The target is a cysteine methyltransferase, or one domain of it: MDQLYFERSKRQLLRDALRPNEQRDLAFRRMILSIPSGKVSTYGAVAAAAGYPRYHRAVARLLRTDPADSLPWQRVLGAGGEIKLRGAAAKEQRARLKLEGVAFISGRVDMNQFEHILAPWQVYRTE

The starting antibody Fv, numbered sequentially along its heavy (H:) and light (L:) chains, is: VH: EVKLEESGGGLVQPGRSMKLSCVASGFNINDNIGNWVRQSPEKGLEWIAQIDNFDLDTETYYSDSVKGRFTISRDDSKSSVYLQMKNLRSEDMGIYYCTWDNGNLLNWGQGTSVTVSS VL: DVVMTQTPLSLPVSLGDQASISCRSSQSLRANEYMNMLHWYLQKPGQSPKLLIHRASNLASGVPDRFSGSGSGTDFTLKISRVEAEDLGVYFCSQDYKSPLTFGGGTKLELK

The predicted pose of the binder on its target:
Amino acid sequence: MDQLYFERSKRQLLRDALRPNEQRDLAFRRMILSIPSGKVSTYGAVAAAAGYPRYHRAVARLLRTDPADSLPWQRVLGAGGEIKLRGAAAKEQRARLKLEGVAFISGRVDMNQFEHILAPWQVYRTE
Amino acid sequence: EVKLEESGGGLVQPGRSMKLSCVASGFNINDNIGNWVRQSPEKGLEWIAQIDNFDLDTETYYSDSVKGRFTISRDDSKSSVYLQMKNLRSEDMGIYYCTWDNGNLLNWGQGTSVTVSS
Amino acid sequence: DVVMTQTPLSLPVSLGDQASISCRSSQSLRANEYMNMLHWYLQKPGQSPKLLIHRASNLASGVPDRFSGSGSGTDFTLKISRVEAEDLGVYFCSQDYKSPLTFGGGTKLELK
Repeated sequence: MDQLYFERSKRQLLRDALRPNEQRDLAFRRMILSIPSGKVSTYGAVAAAAGYPRYHRAVARLLRTDPADSLPWQRVLGAGGEIKLRGAAAKEQRARLKLEGVAFISGRVDMNQFEHILAPWQVYRTE
Repeated sequence: EVKLEESGGGLVQPGRSMKLSCVASGFNINDNIGNWVRQSPEKGLEWIAQIDNFDLDTETYYSDSVKGRFTISRDDSKSSVYLQMKNLRSEDMGIYYCTWDNGNLLNWGQGTSVTVSS
Repeated sequence: DVVMTQTPLSLPVSLGDQASISCRSSQSLRANEYMNMLHWYLQKPGQSPKLLIHRASNLASGVPDRFSGSGSGTDFTLKISRVEAEDLGVYFCSQDYKSPLTFGGGTKLELK
């Protein structure tokens, strides 16, 4: 109880110290990290669950600019399960997803089977 | 403090061109979505154009009422966004606001007035 | 496009009255269990719109607690518990859940 309250209060203080873009990007990272192996999500769904539904392109930038393998970037796709990366990066994404057991139909991930429904992010949640 | 300052409005004849400017301070425009929104008595608040520069690509979007006539652009070194308006019509009259999302809030400039009259 | 419908168009009040303004959207604005992408602005004469409430119920910085917002999905309400002179002007709702941004037609809060 007391330790959980302390950790929640600490998280709140860190969030309040961040600039709005940094708070946004923290929310994106938390959403992406929550996607289990063998499941996927979309840039749009990550953005919406984080509370920034128009910022799907900022999710894409975050995944490109964050350090290699700091996030499970392979689990984030375009709408309808489309791989949006090009060239070698697209091949790597496909290969990683196949190793996780993700299936493709006509070059797209089968979202009916593999889409993970993200839990909502809440910066100022009170309970 | 976020500040947005529009300029470049005024009187213009139908069929002519005008360029609006917006200078932003207090945030990094590279990290946010920029918009132009106009206000008229007939249509109220109306979104016109959007620009972002995420993922090294600049993306632009336009309302159908201005597509092909207006061009939104940005100059990051000047912390500025622009609206080039060509072939102006009477229905383009109004107050034009520069707006920017600052993470989670839409911020507005004070607006610049565009009057289309012969 | 998401159509935003505000009622009433005009709301005459006396100072100290309660005021209530409705906004209805043609599509759900619910981004998740806790977030509705509906915002309220006040525009005073000769000024640009100023944010009052974001995400349906969260007061913007510096906004007095006599303002409140509620609602979810397609139906939203802004309330003022005791109207003061500085509250007069035109109130707009807006949504940024779906592109493009769309706005309500406005509600003019004015003295009787």

All structures and binding effects described here come from computation rather than experiment.

The first design swaps H:phenylalanine 54 to leucine. In CDR-H2 of the starting template, the ring lies against the target's Tyr55, Arg57, Ala58 and Arg61 (residues without a prefix belong to the target). The design is predicted to bind worse and is set aside. Leucine keeps the other contacts but misses Arg61, and the backbone hydrogen bond between H:Asn30 and Arg61 also disappears. Weaker engagement of this arginine is the likely cost.

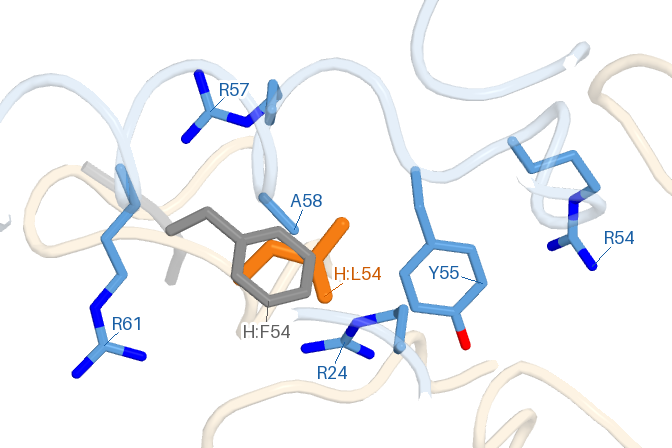
H:phenylalanine 54 to leucine near Tyr55, Arg57, Ala58 and Arg61, with the old side chain gray, the new one orange and target residues blue. In every panel, a dashed line is a polar contact in that particular model; the text follows the consensus of the predictions, so the two can differ.

Next come H:glutamate 59 to aspartate, H:glycine 103 to valine and L:tyrosine 34 to lysine, made together. The glutamate forms a salt bridge with Arg57, the glycine in CDR-H3 grazes Pro20, Tyr52 and Tyr55, and the tyrosine rests on Gln122. The combination is predicted to bind far worse, with no reliable placement on the target. A shortened acid, a crowded glycine site or an added positive charge near an arginine-rich surface could each be responsible.

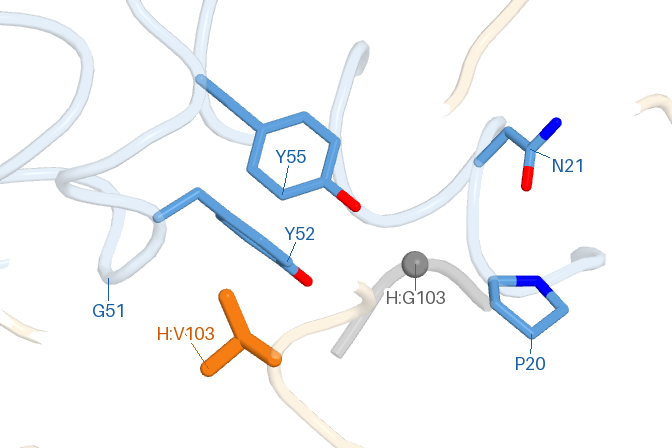
H:glycine 103 to valine, overlaid on the template's pose, near Pro20, Tyr52 and Tyr55.

In CDR-L1, the next design swaps L:asparagine 32 to tyrosine. The asparagine hydrogen-bonds to the backbone of Ala49 and touches Pro120. This design is predicted to bind far worse and finds no convincing docked arrangement. In these surroundings, the ring may be hard to accommodate without giving up the hydrogen bond.

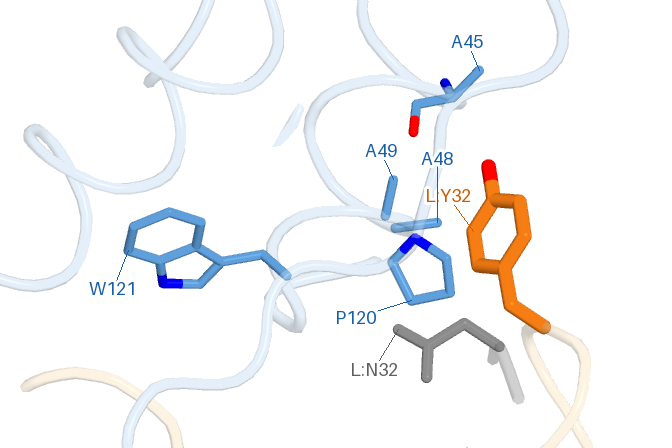
L:asparagine 32 to tyrosine, overlaid on the template's pose, near Ala48, Ala49 and Pro120.

Further along that loop, L:methionine 35 to valine alters a residue lying against Gly51. The design is predicted to bind better and becomes the template. Valine keeps the Gly51 contact, while L:Ala31 now meets Pro53, L:Asn32 adds a hydrogen bond to the backbone of Ala48, and L:His54 reaches Tyr124. The shorter side chain probably lets the light chain settle closer.

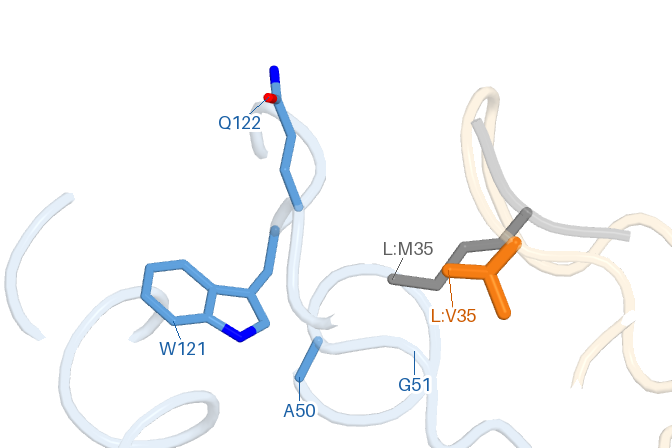
L:methionine 35 to valine beside Ala50, Gly51 and Gln122.

The following design combines H:isoleucine 33 to phenylalanine, H:aspartate 55 to leucine and H:aspartate 57 to glutamate. The isoleucine sits against Arg54 and Tyr55, H:Asp55 pairs with Arg61, and H:Asp57 has a backbone hydrogen bond with Arg57. It is predicted to bind far worse, and no trustworthy complex emerges. Removing an acid among arginines and enlarging a snug side chain are both plausible causes, but their effects cannot be separated.

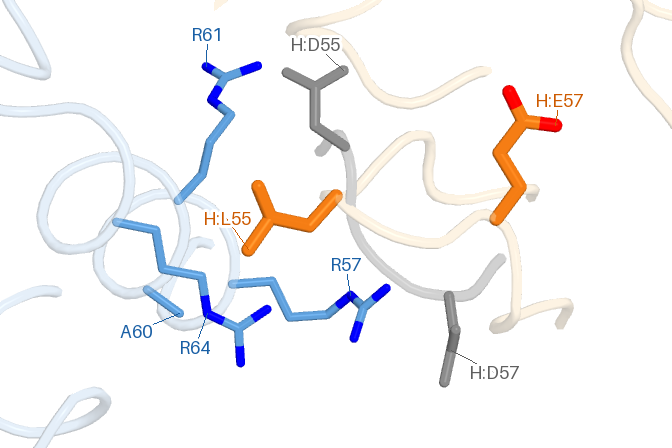
H:aspartate 55 to leucine and H:aspartate 57 to glutamate, overlaid on the template's pose, near Arg57, Arg61 and Arg64.

H:phenylalanine 54 to leucine now returns on the template carrying L:Val35, where the ring still touches Tyr55, Arg57, Ala58 and Arg61. Here the swap is predicted to bind far worse. Leucine gains a backbone hydrogen bond with Arg61 but again fails to lie against it. H:Asn30 loses its bond to that arginine, H:Asp55 turns from it toward Arg57 and Arg64, and H:Leu56 leaves Arg57. Leucine seems to loosen the grip around Arg61 in both settings.

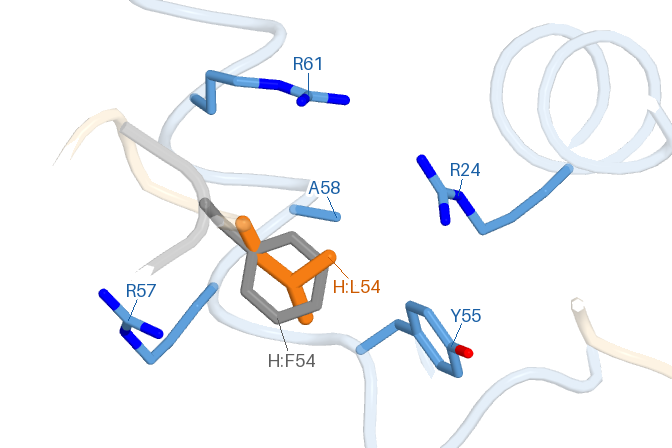
H:phenylalanine 54 to leucine among Tyr55, Arg57, Ala58 and Arg61.

Another design makes three swaps: H:asparagine 32 to tryptophan, H:asparagine 102 to tyrosine and L:asparagine 32 to tyrosine. H:Asn32, in CDR-H1, has no lasting contact. H:Asn102 touches Pro20 and has a backbone hydrogen bond with Tyr55, while L:Asn32 bonds to the backbones of Ala48 and Ala49 and touches Pro120. Together they are predicted to bind better, and all three enter the template.

The antibody shifts on the target. H:Trp32 spreads across Pro20, Asn21, Arg24, Tyr52 and Tyr55, H:Tyr102 rests on Pro20, and L:Tyr32 covers Ala48 and Ala49. Backbone hydrogen bonding with Tyr55 passes from CDR-H3 to H:Ile33, and H:Gln50 releases Arg54. The tryptophan's broad new contact is an attractive explanation, but no design isolates it. L:Tyr32 fared badly alone on the starting template, so its effect may depend on the accompanying changes.

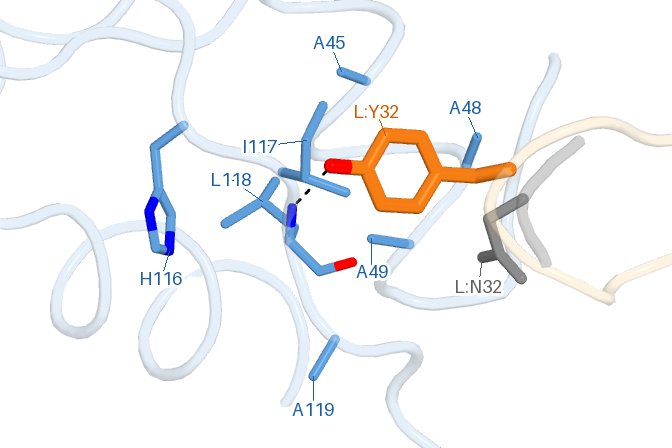
L:asparagine 32 to tyrosine near Ala45, Ala48 and Ala49, with the earlier binder overlaid on the new pose.

Back in CDR-H2, H:aspartate 55 to glutamine changes a residue that now forms a salt bridge with Arg57. The design is predicted to bind worse, so aspartate stays. Glutamine only brushes Arg64, and a new contact between L:Ala31 and Pro53 does not compensate. A neutral amide probably cannot replace a negative charge beside this arginine-rich helix.

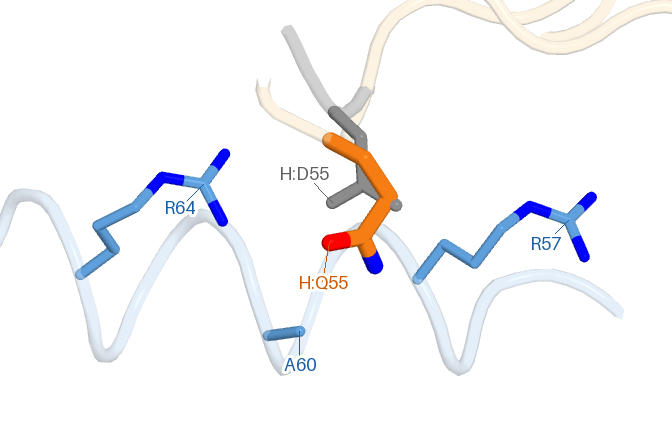
H:aspartate 55 to glutamine near Arg57, Ala60 and Arg64.

The next swap is H:phenylalanine 54 to isoleucine, again replacing the ring that meets Tyr55, Arg57, Ala58 and Arg61. This design is predicted to bind better and takes over as the template. Isoleucine gives up Arg57 but stays against Tyr55, Ala58 and Arg61, adding a backbone hydrogen bond with the last. H:Asp31 and H:Trp32 gain hydrogen bonds to Asn21, and H:Asp52 gains a backbone bond with Arg57. Isoleucine branches closer to the backbone than leucine, which may help it keep hold of Arg61, although leucine was tried on different templates.

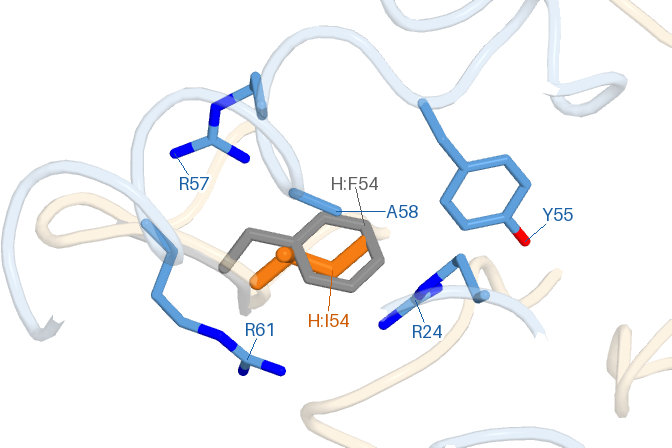
H:phenylalanine 54 to isoleucine among Tyr55, Arg57, Ala58 and Arg61.

H:threonine 58 to glutamine changes a CDR-H2 residue with no persistent target contact. The design is predicted to bind far worse and cannot be placed with confidence. Contacts do not explain this, though threonine may support the loop that presents H:Asp57 and H:Glu59 to Arg57.

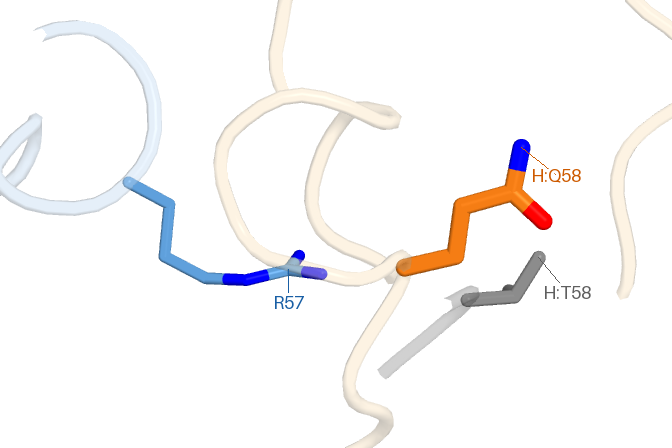
H:threonine 58 to glutamine, overlaid on the template's pose, near Arg57.

At the start of CDR-H1, H:glycine 26 to isoleucine also alters a residue that stays clear of the target. It is predicted to bind far worse. Isoleucine makes no steady contact either, yet Arg61 loses both its bond with H:Asn30 and its contact with H:Ile54, while L:Tyr32 gains a bond to the backbone of Leu118. Glycine permits backbone angles that isoleucine resists, so the swap may distort the loop.

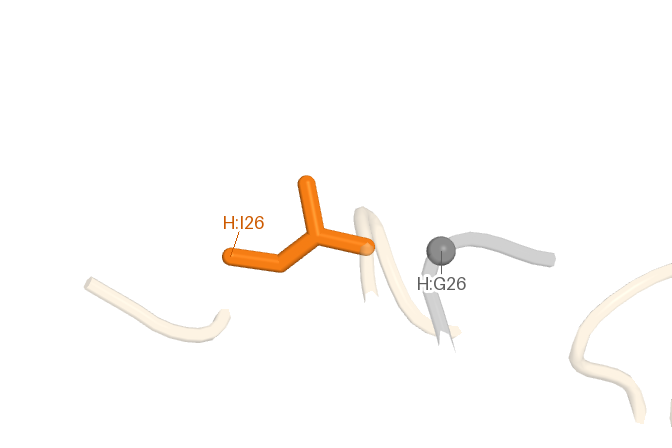
H:glycine 26 to isoleucine, with no target residue close enough to be drawn.

A further design joins H:glycine 103 to serine, L:arginine 55 to threonine and L:aspartate 96 to methionine. The glycine skims Pro20 and Tyr52, and the arginine skims Gly51 and Gln122. The aspartate, in CDR-L3, holds Arg54 through a salt bridge and a backbone hydrogen bond. The result is predicted to bind far worse, with no dependable pose. Losing the charge partner of Arg54 is a reasonable suspect, but the other swaps may contribute.

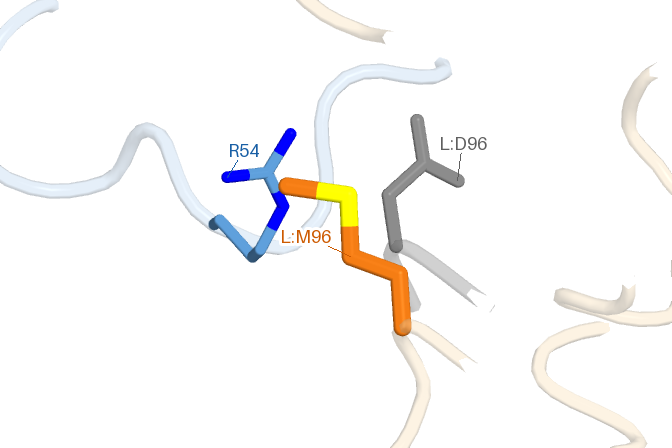
L:aspartate 96 to methionine, overlaid on the template's pose, beside Arg54.

H:leucine 56 to tyrosine replaces a CDR-H2 side chain that leans on Arg64. This design is predicted to bind far worse. Tyrosine lies against Arg57 instead, and the antibody shifts. The light chain picks up Ala45 and Pro120, but H:Asn30 and H:Asp52 lose their backbone bonds with Arg61 and Arg57, and H:Ile54 leaves Tyr55. The ring apparently cannot take leucine's place beside Arg64.

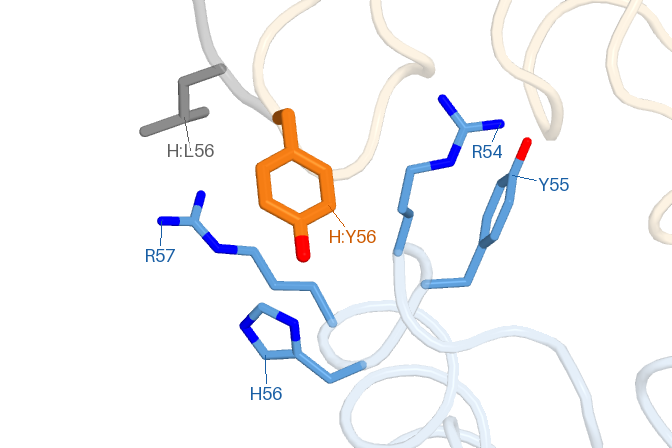
H:leucine 56 to tyrosine near Arg54, Tyr55 and Arg57, with the earlier binder overlaid on the new pose.

The next design brings together H:leucine 56 to tryptophan, L:tyrosine 32 to phenylalanine and L:glutamate 33 to phenylalanine. The leucine touches Arg64, the tyrosine now rests on Gly51 and Pro120, and the glutamate just reaches Pro120. It is predicted to bind far worse. L:Phe32 moves to Ala48 and Ala49 and L:Phe33 meets Pro120, but H:Trp56 finds no stable partner and H:Ile54 loses Arg61. This fits a poor tolerance for rings at H:56, though the light-chain swaps may share the blame.

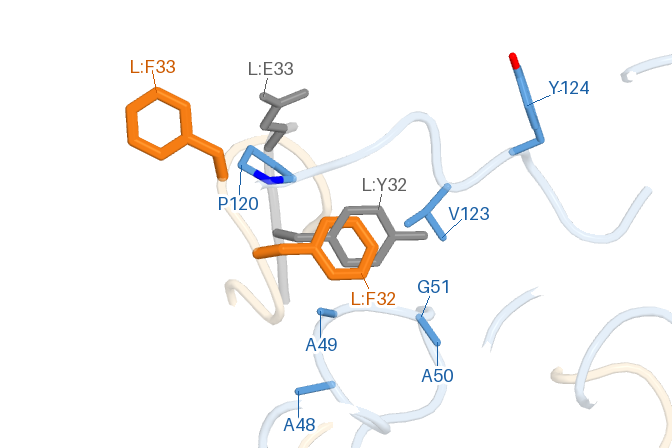
L:tyrosine 32 to phenylalanine and L:glutamate 33 to phenylalanine near Ala48, Ala49, Gly51 and Pro120.

H:isoleucine 33 to leucine changes the branching of a residue that lies against Arg54 and Tyr55 and has a backbone hydrogen bond with Tyr55. The design is predicted to bind far worse. Leucine preserves those contacts, but hydrogen bonds vanish between H:Asn30 and Arg61, H:Trp32 and Asn21, and H:Asp52 and Arg57. Isoleucine's shape probably helps position its neighbors.

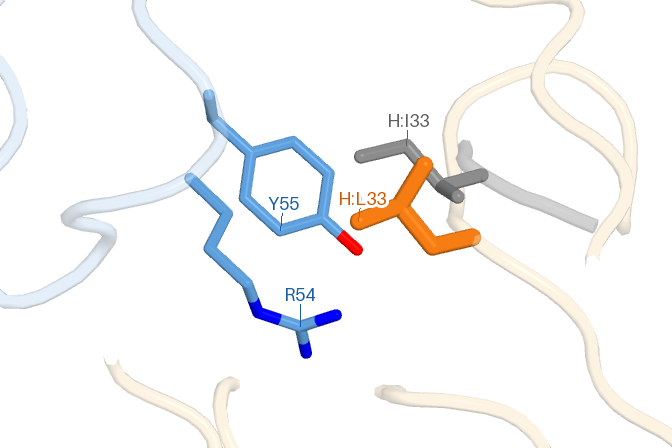
H:isoleucine 33 to leucine beside Arg54 and Tyr55.

The best design overall carries H:Trp32, H:Ile54, H:Tyr102, L:Tyr32 and L:Val35. It has a confidently modelled interface and is predicted to bind far better than the starting antibody: VH: EVKLEESGGGLVQPGRSMKLSCVASGFNINDWIGNWVRQSPEKGLEWIAQIDNIDLDTETYYSDSVKGRFTISRDDSKSSVYLQMKNLRSEDMGIYYCTWDYGNLLNWGQGTSVTVSS VL: DVVMTQTPLSLPVSLGDQASISCRSSQSLRAYEYVNMLHWYLQKPGQSPKLLIHRASNLASGVPDRFSGSGSGTDFTLKISRVEAEDLGVYFCSQDYKSPLTFGGGTKLELK

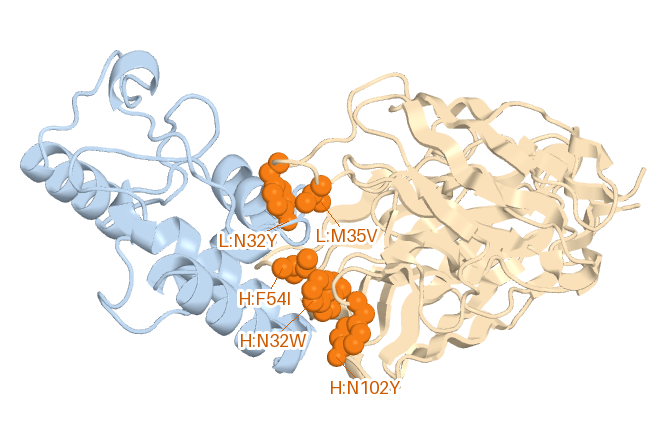
The whole final complex, with the target pale blue, the binder pale orange and side chains that differ from the start as orange spheres.

Against this target, the predictions favor acids facing the arginines: H:Asp101 and L:Asp96 at Arg54, H:Asp52 and H:Glu59 at Arg57, H:Asp31 at Arg61, and H:Asp55 at Arg64. Among these charges they favor branched hydrophobic side chains, with isoleucine at H:33 and H:54 flanking Tyr55 and leucine at H:56 against Arg64. Aromatics are favored as a set, with H:Trp32 and H:Tyr102 around Pro20 and L:Tyr32 by Gly51 and Pro120, alongside a compact valine at L:35.

The predictions discourage leucine at H:33 or H:54, rings at H:56 and neutralizing H:Asp55. They also favor leaving H:Gly26 and H:Thr58 alone despite their lack of contacts and, less certainly, H:Gly103. Finally, they favor preserving the backbone hydrogen bond between H:Asn30 and Arg61, whose loss repeatedly accompanies weaker predicted binding.